Client: How does a nanobody grip a site where greasy leucine and methionine side chains lie among threonines, histidines and aspartates? It has to cover the nonpolar surface without leaving polar groups short of partners.

The target is Internal virion protein A: MITFTDLREAGTEQTLAWLTALSENLRPSDRDEIAATHDLDPLLSLTTSVMLSDMAWIIHADGAPVAVFGCASSGCPGSGLVWMMGTPAMDVRPTALGIARATLPYLRRMHALYPCLWNHIDARNEKSMTWLRWSGFRLLEAHPEHGRERRLFFTFARYDPHV

The starting nanobody is: QVQLVESGGGSVQAGGSLRLSCAASGKISGIKFMGWFRQAPGKEREGVAALFTYTDFKYYADSVKGRFTVSLDNAKNTVYLQMNSLKPEDTALYYCAALGPTPSPSSSMGFTMYWGQGTQVTVSA

The predicted pose of the binder on its target:
């Protein structure tokens, strides 16, 4: 059973408990991407991502937190940064299929704020790239020396299909 | 465009207290996050405590919970770190950091990080 909880409506203590659990069991590819990008440890990275986002949700599968995602202003009108991190459980069938189906309405909600949703993804993060392609994101420009570890990242973007 | 200046470091014996200050200046109107990081010799930099300027939420690393308190004086644009019950393992170079309103693109929400120069804290056994 897959459920989505709006973190704008959740209490601070509960939110921190869920983010702590996620940070302790992140997919290796998500953990590696965080380390390649910036100095924030996983818990602080998830916490800042949630707290700075206009919208954020946590996904539970069978009562356990498995993923968190959201969007924030990019600093440019009409575009927003989209992000998602999770545990290995989010990639296991049938949970992965349930998430893929249920996430599309949330992408529409984010597009109501930002006709363009974009970000960069670590080329090593194949699980997330697979999800991006399924969700209608396109991989664009390569950045061979991105982040503090100077690794290959790709820009990805999704346009609101109704614009 | 954001300058961060730390002060308040020094030497203290174990069990003692120190209060660090970080004054922010420049284009600060969009700063939503301010925090403290530390780096001990031979170790990676780690987050210690942080706050978000638009909520009451405060973050603390497990190693400092109950001993350190972060606070903000909005009128002075100054964030403080009150460090009590200090231990030798708290010895490190402490940095103030802020996230600017303009993001640095990354899939994990890489916002522009502004860093201070650091202030040394040394705790003797």
């Amino acid at each position: 059973m897959i459920t989505f909880t709006d973190l704008r409506e959740a209490g601070t203590e509960q939110t921190l408990a869920w983010l702590t659990a996620l940070s302790e069991n992140l997919r290796p590819s998500d953990r590696d991407e965080i380390a390649a990008t910036h100095d924030l440890d996983p818990l602080l990275s998830l916490t800042t991502s949630v707290m700075l986002s206009d919208m954020a949700w946590i996904i539970h599968a069978d009562g356990a937190p498995v993923a968190v995602f959201g969007c924030a202003s990019s600093g440019c009108p009409g575009s927003g940064l989209v992000w998602m991190m999770g545990t290995p459980a989010m990639d296991v069938r049938p949970t992965a299929l349930g998430i893929a189906r249920a996430t599309l309405p949330y992408l529409r909600r984010m597009h109501a704020l930002y006709p363009c949703l974009w970000n960069h993804i670590d080329a090593r993060n194949e699980k997330s790239m697979t999800w991006l392609r399924w969700s209608g994101f396109r991989l664009l420009e390569a950045h061979p020396e991105h982040g503090r570890e100077r690794r290959l990242f790709f820009t990805f973007a999704r346009y609101d299909p109704h614009v | 465009q954001v300058q961060l200046v730390e002060s308040g470091g020094g030497s203290v014996q174990a069990g003692g207290s120190l209060r660090l200050s970080c004054a922010a200046s420049g284009k600060i109107s969009g700063i939503k996050f301010m925090g403290w990081f530390r780096q001990a010799p031979g170790k990676e930099r780690e987050g210690v405590a942080a706050l978000f300027t638009y909520t009451d939420f405060k973050y603390y690393a497990d190693s400092v919970k109950g001993r350190f308190t972060v606070s903000l004086d909005n009128a002075k644009n100054t964030v403080y770190l009150q460090m009590n019950s200090l231990k030798p393992e708290d010895t490190a170079l402490y940095y103030c950091a802020a996230l600017g309103p303009t993001p640095s693109p990354s899939s994990s929400m890489g916002f522009t990080m502004y860093w201070g120069q650091g202030t040394q804290v040394t705790v003797s056994a």

Consultant: All structures and changes in binding here are predictions, not measurements. Numbering runs sequentially along each chain, without an antibody scheme. Each trial mutates the running best, initially the starting nanobody, which has no reliably modelled position on the target.

Client: What happens with F52→Y + G110→E in the binder?

Consultant: Predicted affinity falls. The mutations add a hydroxyl in CDR2 and an acid in CDR3, but neither design docks convincingly, so contacts cannot explain the result. The start remains the running best.

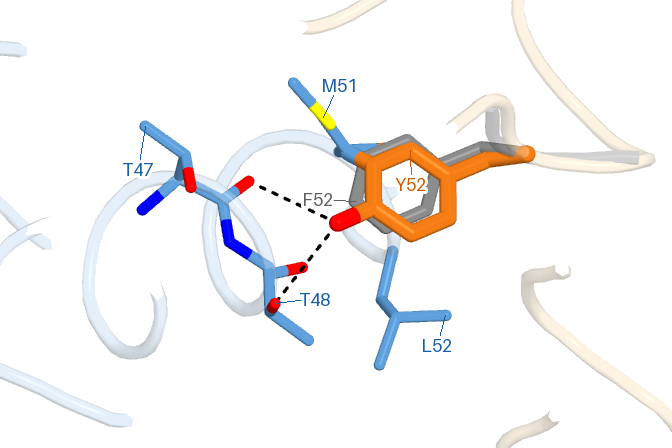
Binder F52→Y is shown with the old side chain gray, the new one orange, and target T47, T48, M51 and L52 blue. The close-ups each come from a single predicted structure, whose polar contacts are dashed; some don't hold up in repeat predictions, and the text doesn't count them.

Client: And Y54→E + P103→R + S106→A?

Consultant: Predicted affinity is lower, so these are dropped. CDR2 trades a ring for an acid, while CDR3 gains a positive charge and loses a proline and a hydroxyl. There is still no dependable pose to interpret.

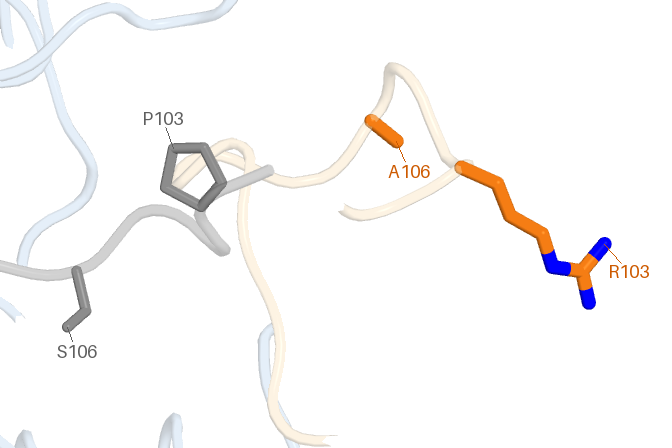
Binder P103→R + S106→A is shown, with no target residue near enough to draw.

Client: What about F57→V + S106→T + F111→L?

Consultant: Predicted binding is reduced, and the start stays. Aromatic rings in CDR2 and CDR3 become smaller aliphatic groups, and binder position 106 gains a methyl. The placement remains uncertain, as does the cause.

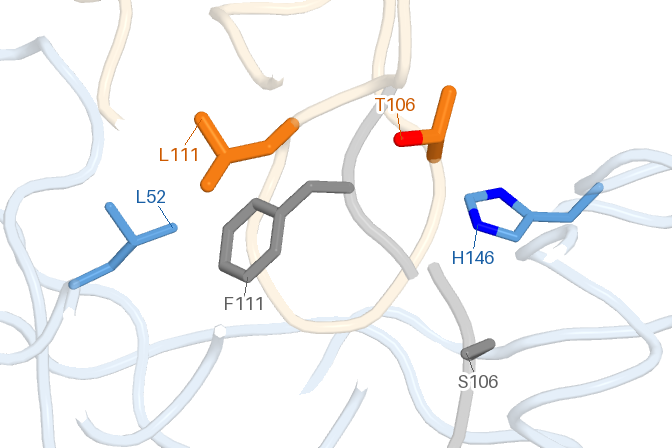
Binder S106→T + F111→L appears with target L52 and H146.

Client: How does F52→Y + Y54→R + F111→T fare?

Consultant: Predicted affinity rises sharply, making this the running best. A credible pose emerges, with binder Y52 lying against target T48 and M51 on a helix and hydrogen bonding to T48. Binder R54 and T111 make no lasting contact.

Tyrosine plausibly suits this mixed surface, offering a ring to the methionine and a hydroxyl to the threonine. Yet the first trial also contains it, so its benefit appears to depend on the accompanying mutations.

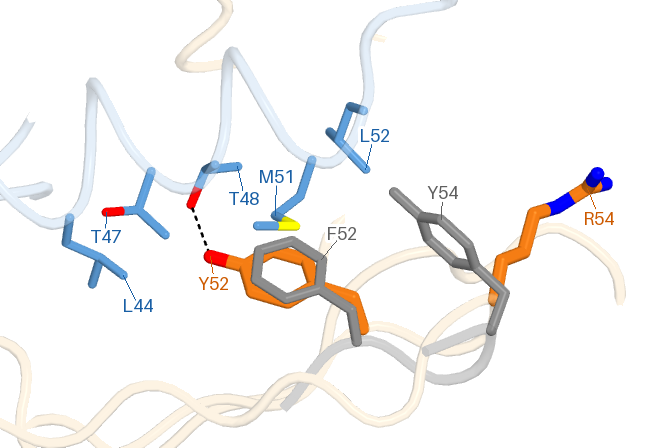
Binder F52→Y + Y54→R is shown with target L44, T47, T48, M51 and L52.

Client: From there, what does T55→N + S107→I do?

Consultant: Predicted affinity increases, and both carry forward. In CDR2, N55 hydrogen bonds to the backbone of target M51, where threonine has no steady partner. In CDR3, S107 only grazes target E33, N119 and H120, whereas isoleucine rests against E33. Binder R54 also gains a salt bridge to target D54. Any of these gains could contribute.

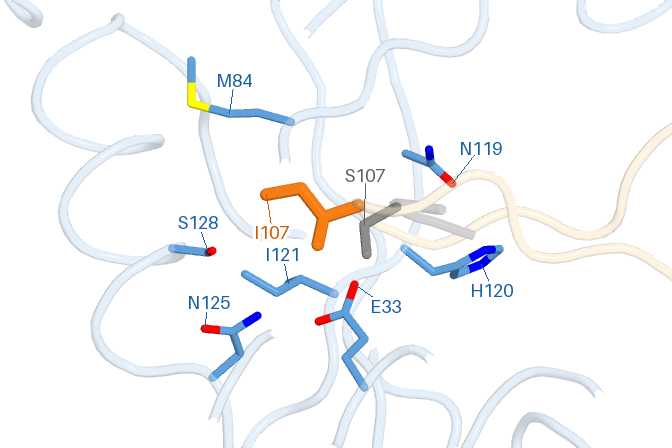
Binder S107→I is drawn with target residues including E33, N119 and H120.

Client: What about P103→D + T111→V, both in CDR3?

Consultant: The pair is predicted to be severely damaging and is dropped. Binder P103 brushes target S73 and L81, while aspartate finds no stable contact, nor does either residue at binder position 111. The pose moves: binder M109 settles against target L81, and binder R54 loses its packing with target L52. Proline's rigidity may help shape the loop.

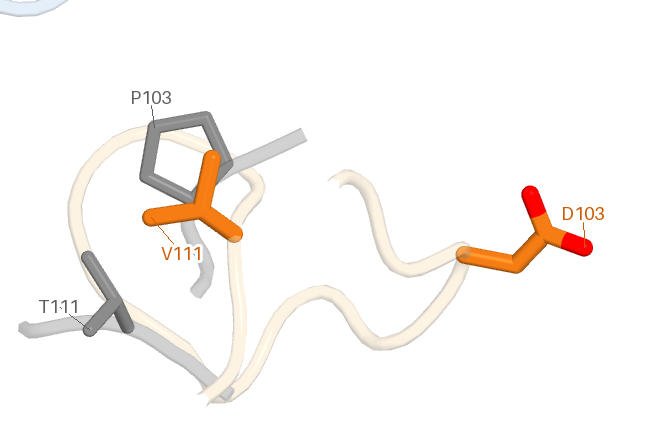
Binder P103→D + T111→V is shown, with no target residue within drawing range.

Client: And A50→G + R54→K in CDR2?

Consultant: Predicted affinity falls steeply, so the running best stands. Binder R54 lies against target L52, hydrogen bonds to its backbone and pairs with target D54. Lysine merely skims target M51, L52 and S53, suggesting that charge alone cannot replace arginine's broad hydrogen-bonding group. However, glycine also loses alanine's slight contact with target L44. Elsewhere, binder Y52 gains packing with target T47, and binder W115 loses it with target D39.

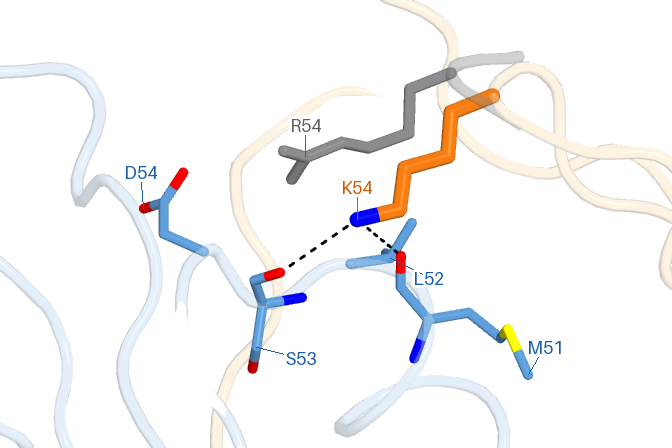
Binder R54→K appears with target M51, L52, S53 and D54.

Client: What comes of K32→L + S106→N + M109→G?

Consultant: Predicted binding is greatly reduced, and none is kept. In the running best, CDR1's K32 leans on target L52, binder S106 grazes target W83, N119 and H120, and binder M109 grazes target H38. The variant cannot be placed reliably, so the responsible mutation is unclear.

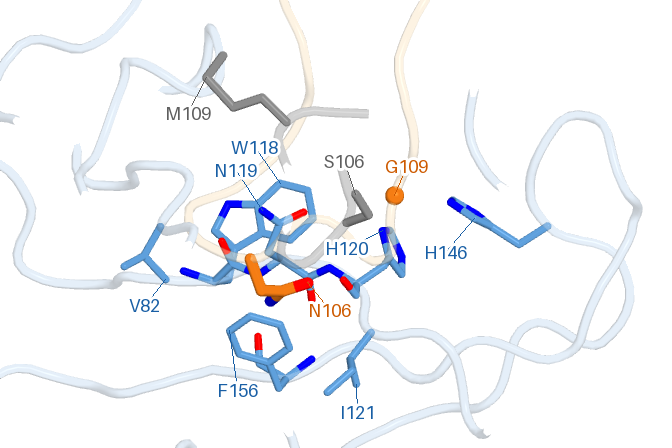
Binder S106→N + M109→G is drawn with target residues including W118, N119, H120 and H146.

Client: How about F33→M + P101→R + I107→D + G110→E?

Consultant: Predicted affinity is higher, and all four join the running best. In CDR1, position 33 exchanges packing against target L44 for light contact with L40 and T48. In CDR3, R101 just reaches target S74 and G75, where proline has no steady contact. Binder position 107 leaves target E33 to brush H143, and binder position 110 moves its glancing contact from target T37 and H38 to H146.

These faint contacts explain little. The pose shifts and binder M109 settles against target W118, a methionine and aromatic pairing that may help.

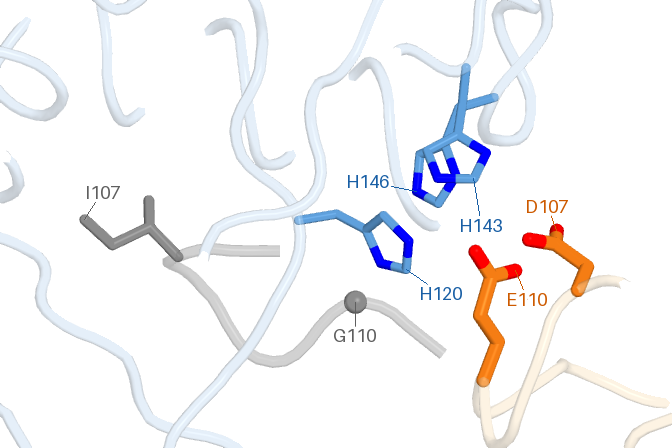
Binder I107→D + G110→E is shown with target H120, H143 and H146.

Client: What does Y52→H + M113→D give?

Consultant: Predicted affinity decreases sharply, and the variant, which has no trustworthy pose, is set aside. Binder Y52 hydrogen bonds to target T48 and covers T48, M51 and L52, which the smaller histidine may do poorly. In CDR3, M113 brushes target L40, so an aspartate there could also be costly.

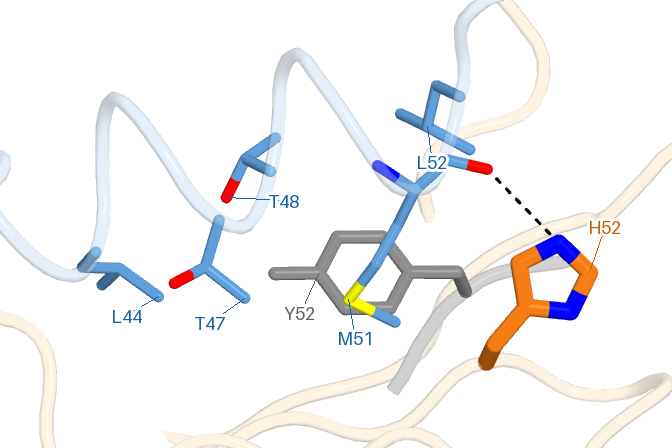
Binder Y52→H appears with target L44, T47, T48, M51 and L52.

Client: And K32→I + F57→Y + D107→L?

Consultant: This set is predicted to be highly damaging and is not kept. Beforehand, binder K32 rests on target L52, binder F57 on target T12, T47 and M51, and binder D107 grazes target H143. Afterwards, no convincing pose remains. An extra hydroxyl might crowd the ring's niche, but the other mutations could equally be responsible.

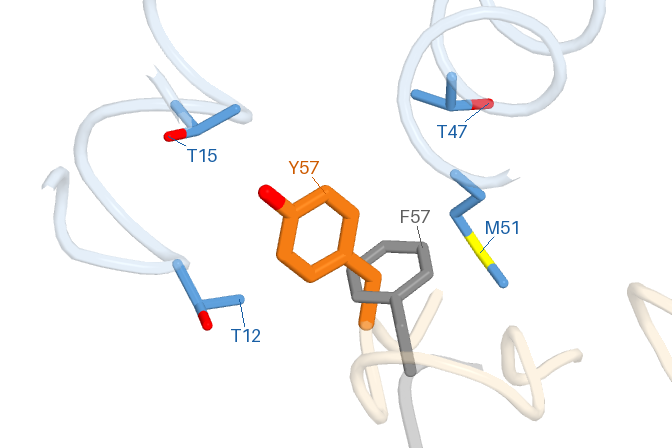
Binder F57→Y is shown with target T12, T15, T47 and M51.

Client: What about A50→E + Y52→F + R54→Y?

Consultant: Predicted affinity is far lower, so the running best holds. The variant has no dependable placement. It removes the binder hydroxyl that bonds to target T48 and the charge that pairs with target D54, while putting an acid where alanine brushes target L44. Each is a plausible cost.

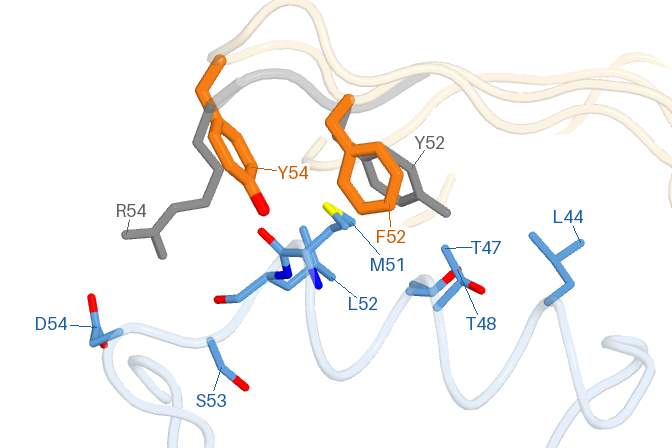
Binder Y52→F + R54→Y is drawn with target residues including T48, M51, L52 and D54.

Client: How does Y52→Q + R101→F turn out?

Consultant: Predicted binding is strongly reduced, and both are dropped. The docking is again uncertain. Glutamine can hydrogen bond but lacks the ring that covers target T48, M51 and L52. That may matter more than binder R101's faint contact with target S74 and G75, though the trial does not separate them.

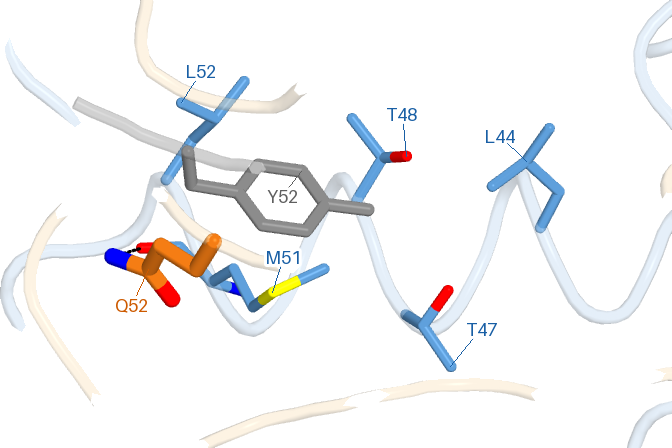
Binder Y52→Q appears with target L44, T47, T48, M51 and L52.

Client: And M34→L + T53→R?

Consultant: The pair is predicted to be advantageous and carries forward. Neither position, in CDR1 and CDR2 respectively, steadily touches the target before or after, so the effect is presumably indirect. The pose shifts, and binder Y52 gains packing and a hydrogen bond with target T47.

Against that, binder R54 loses its salt bridge and its bond to target L52's backbone, binder N55 loses its bond to target M51's backbone, and binder E44 approaches the like-charged target D39. The contacts alone do not explain the net gain.

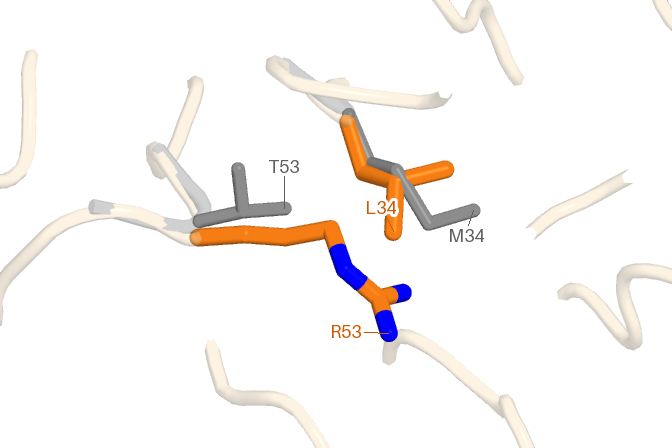
Binder M34→L + T53→R is shown, with no target residue close enough to include.

Client: What happens with D56→G + F57→W + P103→G + S104→N?

Consultant: Predicted affinity falls a long way, and none is kept. Glycine loses binder D56's hydrogen bond to target T12. Tryptophan bonds to that threonine and lies against it and target M51, but gives up phenylalanine's packing with target T15, L16 and T47, so the larger ring seems to fit less well. Both CDR3 positions lose their light touch on target L81.

As the pose moves, binder L99 and T102 lose their packing with target L52 and A72. Target D39 gains packing from binder W115 and is no longer near binder E44, apparently without compensating.

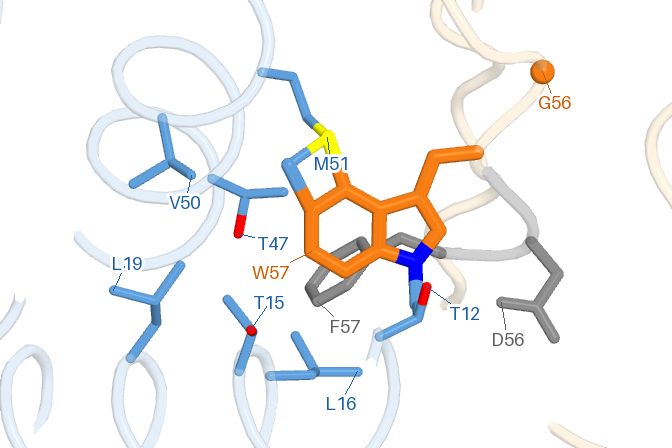
Binder D56→G + F57→W is drawn with target residues including T12, T15, L16, T47 and M51.

Client: Which design is best overall?

Consultant: The one carrying F33→M + M34→L + F52→Y + T53→R + Y54→R + T55→N + P101→R + S107→D + G110→E + F111→T. Its predicted affinity is far higher than the start's, and its interface is confidently modelled.

Its sequence is: QVQLVESGGGSVQAGGSLRLSCAASGKISGIKMLGWFRQAPGKEREGVAALYRRNDFKYYADSVKGRFTVSLDNAKNTVYLQMNSLKPEDTALYYCAALGRTPSPSDSMETTMYWGQGTQVTVSA

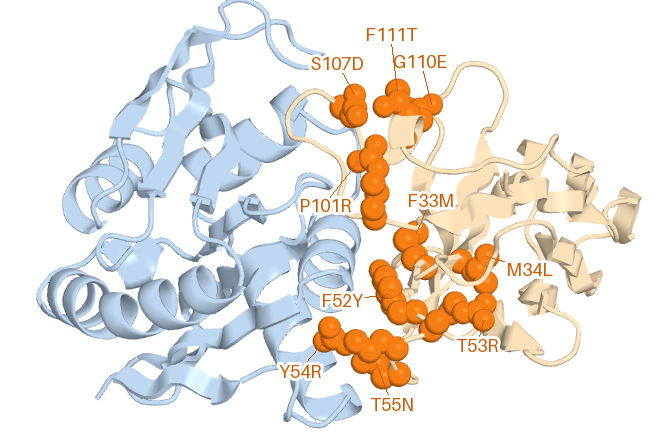
The whole complex shows the target in pale blue and the binder in pale orange, with side chains that differ from the start as orange spheres.

Client: So what does this target want from a binder?

Consultant: The predictions favor CDR2 aromatics on the target's helices, with polar partners alongside. Binder Y52 covers target T47, T48, M51 and L52 and hydrogen bonds to both threonines. Binder F57 fits against target T12, T15, L16, T47 and M51, while binder Y59 covers target L43 and L44 and bonds to D41. Binder D56 bonds to target T12, and binder R54 to the backbone of target M51 and S53, despite the like charge of target R8 nearby.

Nonpolar packing extends the interface: binder framework F37 meets target L40 and L44, binder K32 and L99 meet target L52, and binder M109 meets target L40 and T48. Binder T102 and P105 reach the target's strands, at A72 and around W118 respectively.

The predictions argue against replacing binder Y52, resizing F57, or giving up K32, A50, R54 or P103. Every such change comes with other mutations, so these cautions are inferences from recurring patterns.